# Side-chain replacements in a nanobody against NrdH-redoxin

The target is NrdH-redoxin from Devosia: MQTSSSTTIEIYTTPTCPDCRQLKAWFDQLGIPFEEHDLARPGVAEQAKARTGVRVAPITVVGTKVYYGTHDTQRARLRQDWPGLFGSGR

The starting nanobody, numbered sequentially like the target: QVKLEESGGGSVQAGGSLRLSCAASGHTDNIRLMGWFRQVPGKEREGVARIRRRDGITWYADSVRDRFTISQDNAKNTVYLQMNSLKLEDTAIYYCTLIRVLSVKKGIVEYVWGQGTQVTVSS

Folding the sequences together gives this model.
């Protein structure tokens, strides 16, 4: 049978974060939308820490799964965990 | 809701060709990406090819690059996978997949997997 599911894609960033820029560019290349949270805004870093356990950008949240570290590390893990979203391709 | 109809699978000798089709119906105006995964029984699903509806940009797995071509007919909400120079290792269940964007601002997507169509390559 056909299967269907939905999820959310969110990223916590800072304005000058190179890894954040690389991740956003990759999401845009794939056509994957995301909600962006600016850690530099009041209260956002505290919310990120409470939600994810980390406050250092980039932080990607897909559904309830949290990804942090460099853009390369996150991309590899995202492809492993969410092949339907981030699957094969360059 | 969206529904996928896959077709074109079957058996072919190595070196031969097959063309898979996948038509989407229902709520199709927010489909952003369509593509194909495959699965050999007992192994994980792997991506094969993907196409972005807006501009037709494509992505391919290294193992099928230059042998498979994904294309689209947006008027029919259909994607095709032309599979040439088929090898024994291409034997798998092929799943049509798509991603619909439910909210750009909130980053909400739906991803859909078809029921699959068997492709069998024999020597």
């Amino acid at each position: 049978m056909q299967t269907s599911s939905s999820t959310t894609i969110e990223i916590y960033t800072t304005p000058t974060c190179p890894d954040c820029r690389q991740l956003k560019a990759w999401f845009d290349q794939l056509g994957i939308p995301f909600e962006e949270h600016d850690l530099a805004r009041p209260g956002v870093a505290e919310q990120a820490k409470a939600r994810t356990g980390v406050r250092v950008a980039p932080i990607t949240v897909v559904g309830t799964k949290v990804y942090y570290g460099t853009h390369d590390t996150q991309r590899a893990r995202l492809r492993q965990d969410w092949p339907g979203l981030f699957g094969s391709g360059r | 809701q969206v529904k996928l109809e896959e077709s074109g699978g079957g058996s072919v000798q190595a070196g031969g060709s097959l063309r898979l089709s996948c038509a989407a119906s229902g709520h199709t105006d927010n489909i952003r990406l369509m593509g194909w995964f495959r699965q050999v029984p007992g192994k994980e699903r792997e991506g094969v090819a993907r196409i972005r509806r807006r501009d037709g940009i494509t992505w391919y797995a290294d193992s099928v690059r230059d042998r498979f071509t994904i294309s689209q007919d947006n008027a029919k909400n259909t994607v095709y996978l032309q599979m040439n120079s088929l090898k024994l290792e291409d034997t798998a269940i092929y799943y049509c997949t798509l991603i619909r964007v439910l909210s750009v601002k909130k980053g909400i997507v739906e991803y859909v997997w078809g029921q699959g169509t068997q492709v069998t390559v024999s020597s």

All structures here are computed, and each outcome is inferred from how a model scores the predicted interface rather than measured.

## 1. Ile99 to Val

Replacing the nanobody's CDR3 residue Ile99 with Val makes predicted binding stronger, and this variant becomes the incumbent. Both side chains rest against target Leu85, so the shorter one may simply fit better. Elsewhere, nanobody Arg32 stops packing against target Gly31, Phe37 leaves target Gly84, and Arg65 is no longer near the like charge of target Arg90, which could also help.

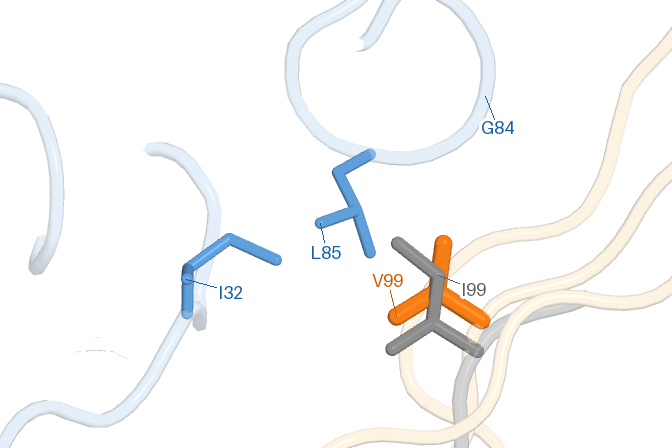
Ile99 to Val beside target Ile32, Gly84 and Leu85, with the old side chain gray, the new one orange and target residues blue. Throughout, dashed lines are the polar contacts of just the one model drawn; the description keeps to bonds found in a majority of the models.

## 2. Val101 to Trp

With Trp in place of CDR3 Val101, the variant is inferior by the score. Val lies against Pro33 in a target loop. Trp keeps that contact and also reaches target Gly31, hydrogen bonding to its backbone, but nanobody Arg32 loses its own bond there. The large ring seems to trade one interaction for another, and Val stays.

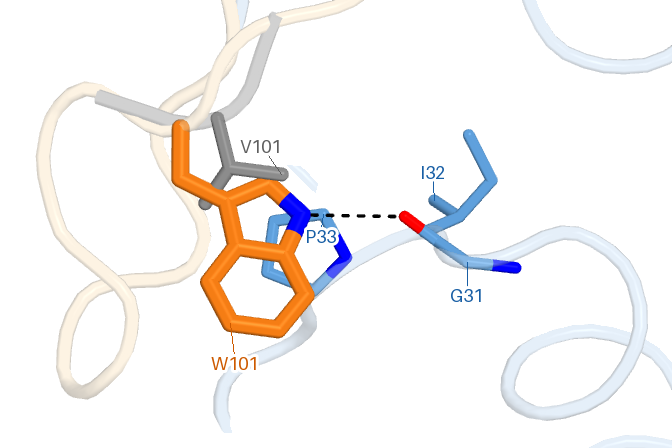
Val101 to Trp, with target Gly31, Ile32 and Pro33.

## 3. Gly107 to Ala

Changing Gly107 to Ala in CDR3 strengthens predicted binding, so Ala107 joins Val99 in the incumbent. The backbone hydrogen bond to Ile9 of the target's N-terminal strand survives, and the new methyl group meets target Phe34, although nanobody Val109 stops packing against Ile9. Ala probably helps by adding a small nonpolar contact, and it may also steady the loop.

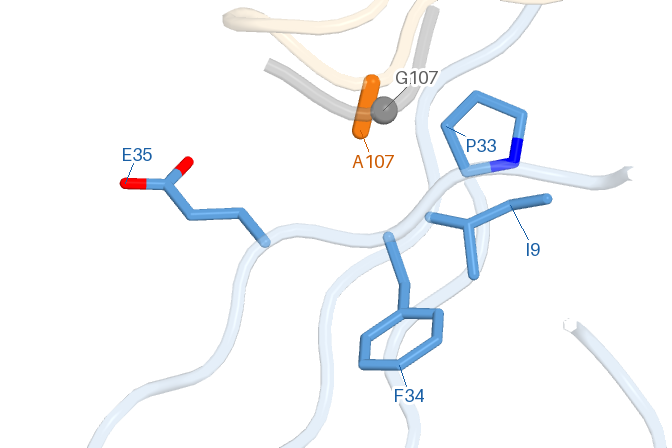
Gly107 to Ala, with target Ile9, Pro33, Phe34 and Glu35.

## 4. Val101 to Leu

Predicted binding is much weaker when Val101 becomes Leu. Either residue contacts target Pro33, and nanobody Trp59 even gains a contact with target Leu30, so the contacts do not explain the drop. Since Trp also falls short here, the position may need the compact, beta-branched shape of Val, which the incumbent retains.

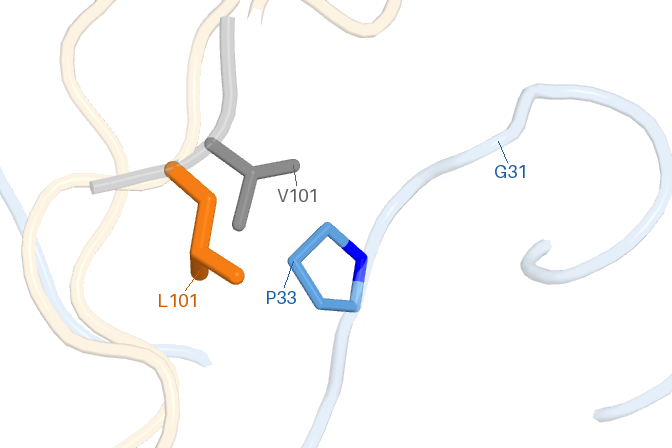
Val101 to Leu, with target Gly31 and Pro33.

## 5. Arg50 to Trp

The replacement of CDR2 Arg50 with Trp is far inferior by the score and is dropped. Arg hydrogen bonds to the backbone of Leu85 in the target's C-terminal helix. Trp gives up that bond and spreads over target Pro83, Gly84, Gly87 and Ser88. Meanwhile, nanobody Phe37, Tyr111 and Trp113 lose contact with target Gly87, Leu85 and Pro83, respectively. The ring appears to unsettle its neighbors while removing a useful polar link.

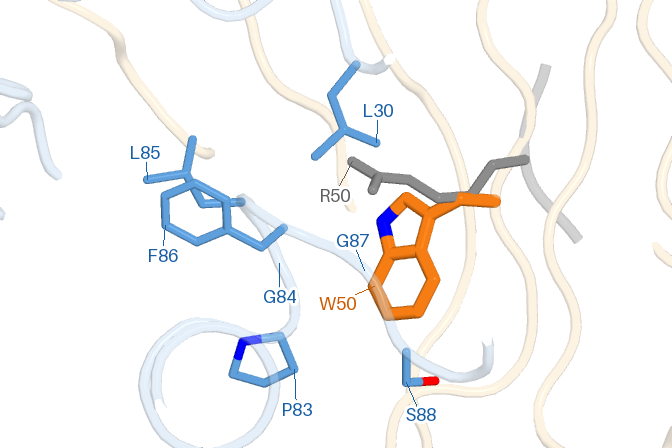
Arg50 to Trp, with target Leu30 and the stretch from Pro83 to Ser88.

## 6. Leu33 to Gly

Turning Leu33 of CDR1 into Gly greatly weakens predicted binding, so Leu stays. It makes a hydrophobic contact with Leu30 on a target helix, whereas Gly has no lasting contact. Other nanobody residues find new partners: Phe37 meets target Ser88, Arg50 meets Leu30, and Arg52 bonds to the Asp28 backbone. These apparently cannot make up for the missing leucine.

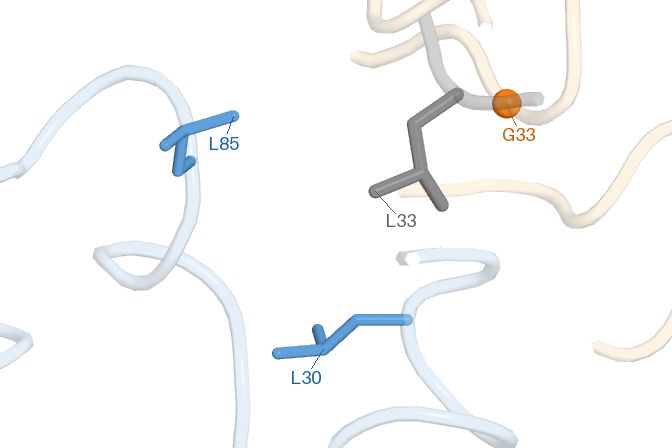
Leu33 to Gly, with target Leu30 and Leu85.

## 7. Ile108 to Asn

Asn in place of CDR3 Ile108 leaves predicted binding essentially unchanged, and the incumbent stands. Ile only grazes target Ser6, Thr7 and Thr8, while Asn settles against Thr8. Nanobody Val109 regains target Ile9, and Trp59 loses target Arg90. Beside these polar strand residues, a hydrophobic side chain seems unnecessary.

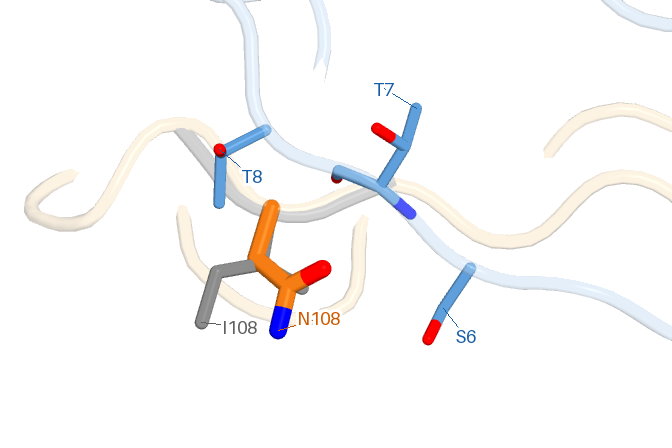
Ile108 to Asn, with target Ser6, Thr7 and Thr8.

## 8. Trp59 to Leu

When CDR2 Trp59 becomes Leu, predicted binding is weaker, and the replacement is set aside. The indole ring lies against target Gln29 and Arg90, but Leu only brushes Gln29. Nanobody Arg52 picks up packing against Gln29 without rescuing the variant. A broad, flat ring probably suits these long polar side chains better than a short aliphatic group.

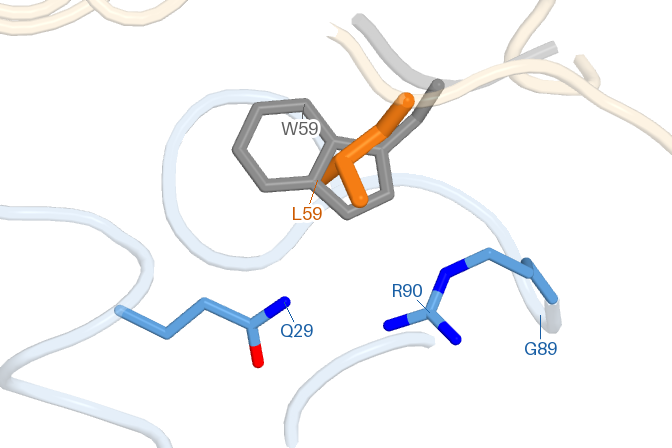
Trp59 to Leu, with target Gln29, Gly89 and Arg90.

## 9. Lys106 to Arg

Exchanging Lys106 for Arg in CDR3 gives a variant level with the incumbent, which keeps Lys. Lys106 forms a salt bridge with target Glu35 in the starting design, but in the incumbent it merely skims target Thr8, as does Arg. Swapping one positive group for another at so loose a contact would be expected to matter little.

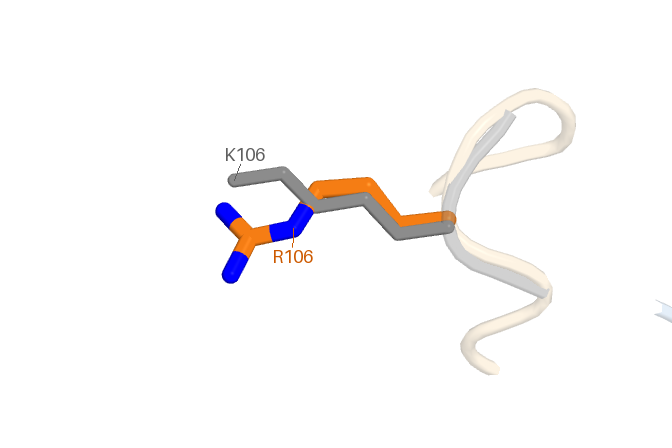
Lys106 to Arg, with no target residue near enough to be drawn.

## 10. Tyr111 to His

A variant with His for CDR3 Tyr111 is inferior by the score and is not kept. Tyr pairs its backbone with target Ser5 and nestles against Ser5, Trp82, Gly84 and Leu85. His preserves the pairing and adds another hydrogen bond to Ser5, but no longer packs against Trp82 or Gly84. That lost coverage might matter, though a single replacement cannot establish the cause.

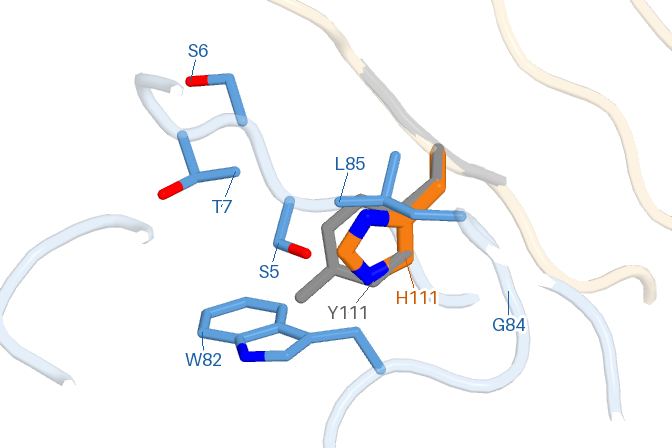
Tyr111 to His, with target Ser5, Ser6, Thr7, Trp82, Gly84 and Leu85.

## 11. Arg52 to Ile

Replacing CDR2 Arg52 with Ile has no clear effect on predicted binding, and Arg remains. A hydrogen bond to the target's Gln29 backbone gives way to packing against Gln29 and Leu30. Nanobody Trp59 shifts from target Arg90 to Ser88, and Arg50 loses its bond to target Leu85. The new packing may offset these losses, which suggests that the Arg50 bond alone does not account for the Trp50 result.

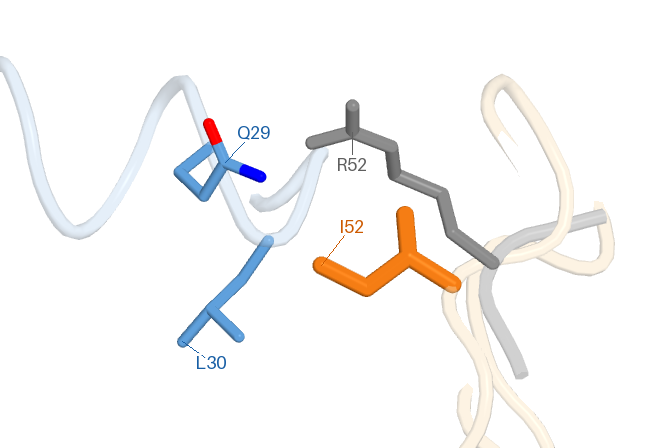
Arg52 to Ile, with target Gln29 and Leu30.

## 12. Val112 to Ser

Ser at CDR3 position 112, in place of Val, scores about the same and is not adopted. Val touches target Gln2, whereas Ser lies against target Ser4 and hydrogen bonds to it. Nanobody Glu110 trades its own bond with Ser4 for packing, and Leu4 now packs against Gln2. The contacts seem to be redistributed with little net gain.

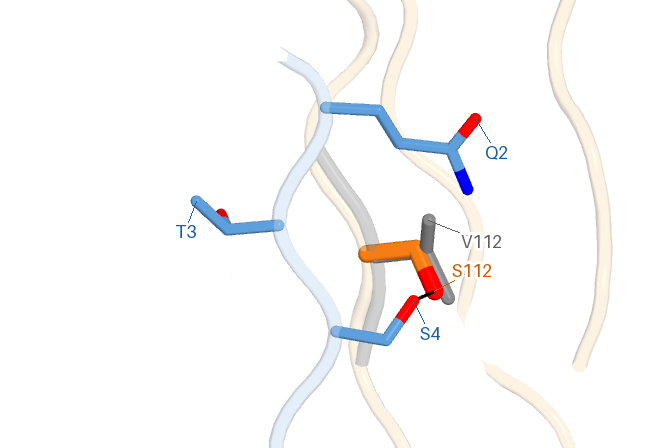
Val112 to Ser, with target Gln2, Thr3 and Ser4.

## 13. Ser103 to Gly

Predicted binding weakens when Ser103 of CDR3 becomes Gly, so the incumbent holds. Ser makes only a glancing contact with target Pro33 and Gly makes no stable one, while nanobody Val109 gains target Ile9. Such small changes hardly explain the result. One possibility is that Gly leaves the loop too flexible.

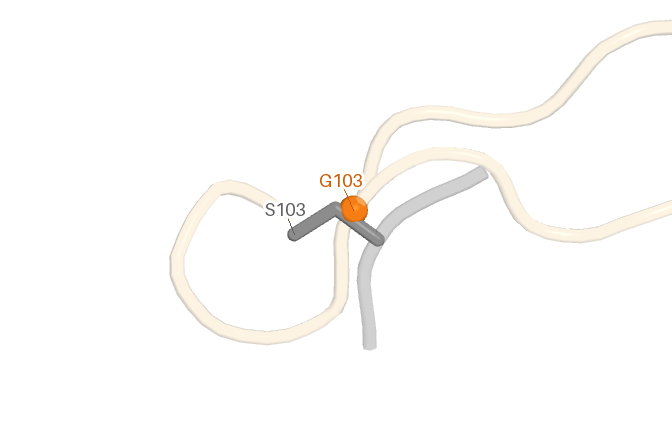
Ser103 to Gly, with no target residue within drawing range.

## 14. Val104 to Leu

Lengthening CDR3 Val104 to Leu produces a tie by the score, and Val is retained. Val sits at the fringe of target Pro33, and Leu reaches far enough to pack against it. There is apparently room for a larger hydrophobic group, but the closer contact brings no clear reward.

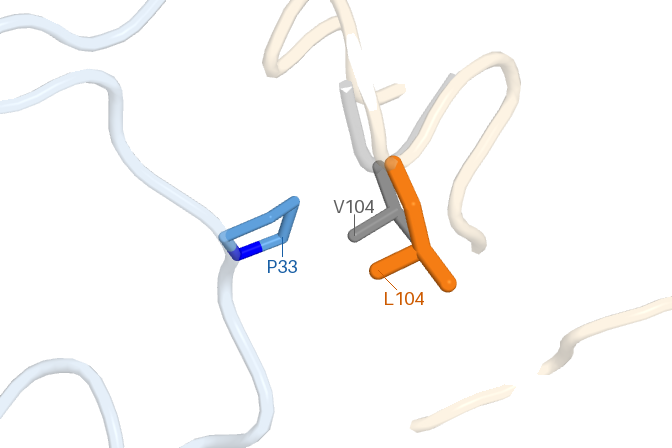
Val104 to Leu, with target Pro33.

## 15. Val104 to Gly

With Val104 changed to Gly, predicted binding is far weaker and the variant is discarded. The faint contact with target Pro33 disappears, and so does the backbone hydrogen bond between nanobody Ala107 and target Ile9. Because both Val and Leu serve here, a side chain may be needed mainly to hold CDR3 in shape for strand pairing.

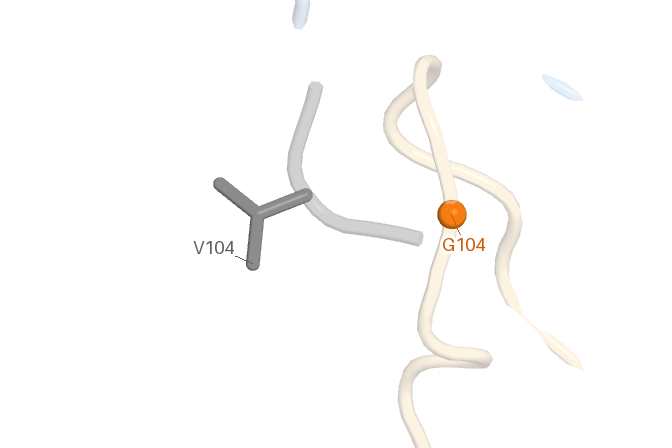
Val104 to Gly, with the old binder laid onto the new pose and no target residue close enough to show.

## 16. Val99 to Ile

Returning Val99 to Ile, now with Ala107 present, is inferior by the score. Both residues again contact target Leu85, so the contacts do not distinguish them. Still, the comparison agrees with the first variant and supports the idea that the smaller side chain fits better. Val99 is carried forward.

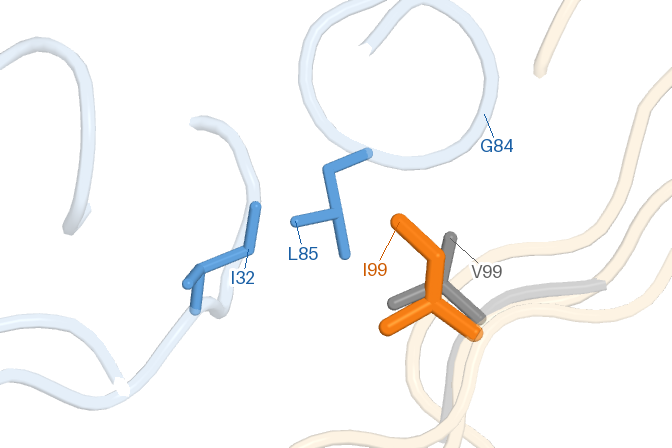
Val99 to Ile, with target Ile32, Gly84 and Leu85.

## 17. Tyr111 to Glu

Putting Glu in place of Tyr111 leaves predicted binding about level, and the incumbent is unchanged. Glu keeps the backbone bond to target Ser5 and contacts Gly84 and Leu85, but gives up packing against Ser5 and Trp82. Nanobody Phe37 also loses target Gly87, and Trp113 loses target Pro83. Losing Trp82 is therefore unlikely to explain the His result by itself.

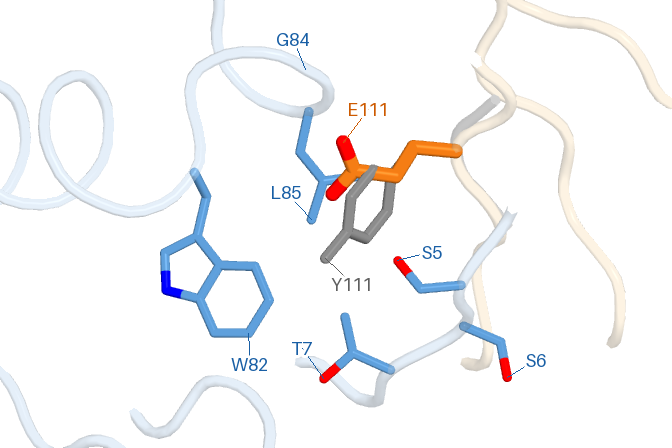
Tyr111 to Glu, with target Ser5 to Thr7, Trp82, Gly84 and Leu85.

## 18. Tyr111 to Trp

Enlarging Tyr111 to Trp is neither superior nor inferior by the score, so Tyr stays. Trp keeps all of Tyr's target contacts and extends to Ser6 and Thr7. Nanobody Val109 trades target Pro33 for Ile9, while Trp59 loses target Arg90 and Trp113 loses target Pro83. The wider coverage may be canceled by those losses.

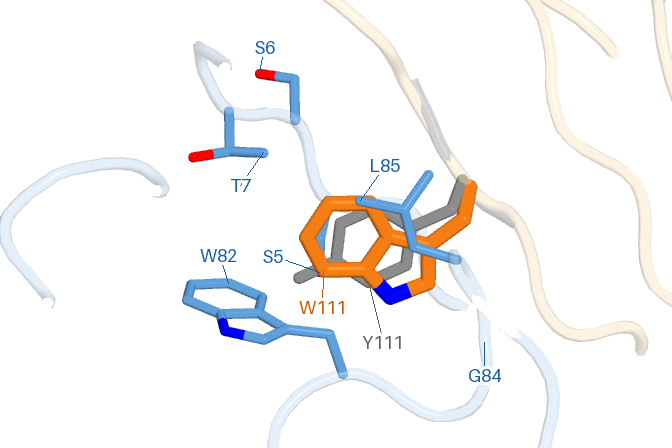
Tyr111 to Trp, with target Ser5 to Thr7, Trp82, Gly84 and Leu85.

## 19. Tyr111 to Asn

Changing Tyr111 to Asn makes little difference to predicted binding and does not displace the incumbent. Like Glu, Asn keeps the backbone bond to target Ser5 and packs against Gly84 and Leu85, with the same losses at nanobody Phe37 and Trp113. An aromatic ring thus seems optional. Of the residues tried here, only His lacks the Gly84 contact, a possible reason why it alone falls behind.

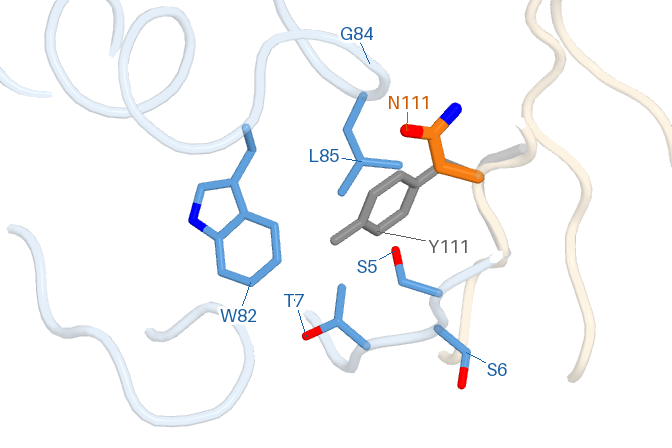
Tyr111 to Asn, with target Ser5 to Thr7, Trp82, Gly84 and Leu85.

## The final design

The best design carries Ile99 to Val and Gly107 to Ala. It is far superior to the start by the score, and its interface is predicted with confidence.

Final sequence: QVKLEESGGGSVQAGGSLRLSCAASGHTDNIRLMGWFRQVPGKEREGVARIRRRDGITWYADSVRDRFTISQDNAKNTVYLQMNSLKLEDTAIYYCTLVRVLSVKKAIVEYVWGQGTQVTVSS

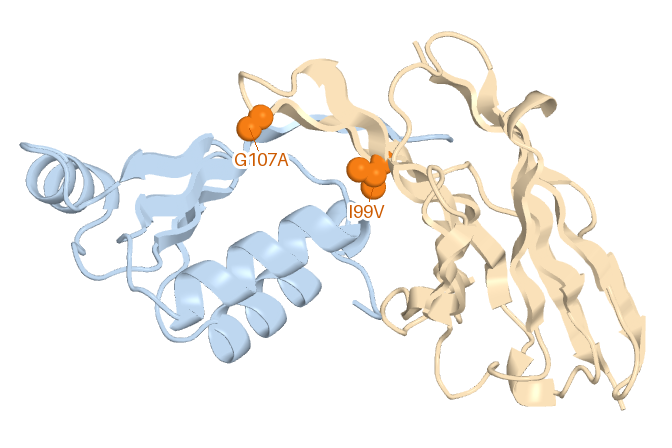
The whole final complex, with the target pale blue, the nanobody pale orange and the side chains that differ from the start as orange spheres.

## What this target wants from a binder

The predictions favor a binder that pairs its backbone with the target's N-terminal strand. Here nanobody Ala107, Val109, Tyr111 and Trp113 bond to target Ile9, Thr7, Ser5 and Thr3, respectively.

Beside that pairing, they favor compact nonpolar side chains on the nanobody: Val99 against target Leu85, Val101 against Pro33, Ala107 against Phe34 and Leu33 against Leu30. In CDR2, Arg50 is preferred to Trp beside the target's C-terminal helix, and the broad ring of Trp59 is preferred to Leu against target Gln29 and Arg90. Nanobody positions 52, 106, 108 and 112 tolerate the replacements tried, and position 111 accepts varied side chains, perhaps provided they reach target Gly84 and Leu85.

The predictions argue against extra bulk at nanobody positions 50, 99 and 101, against His at 111, and against Gly at 33, 103, 104 and 107. Added contacts alone do not reliably strengthen predicted binding, especially when neighboring residues lose theirs.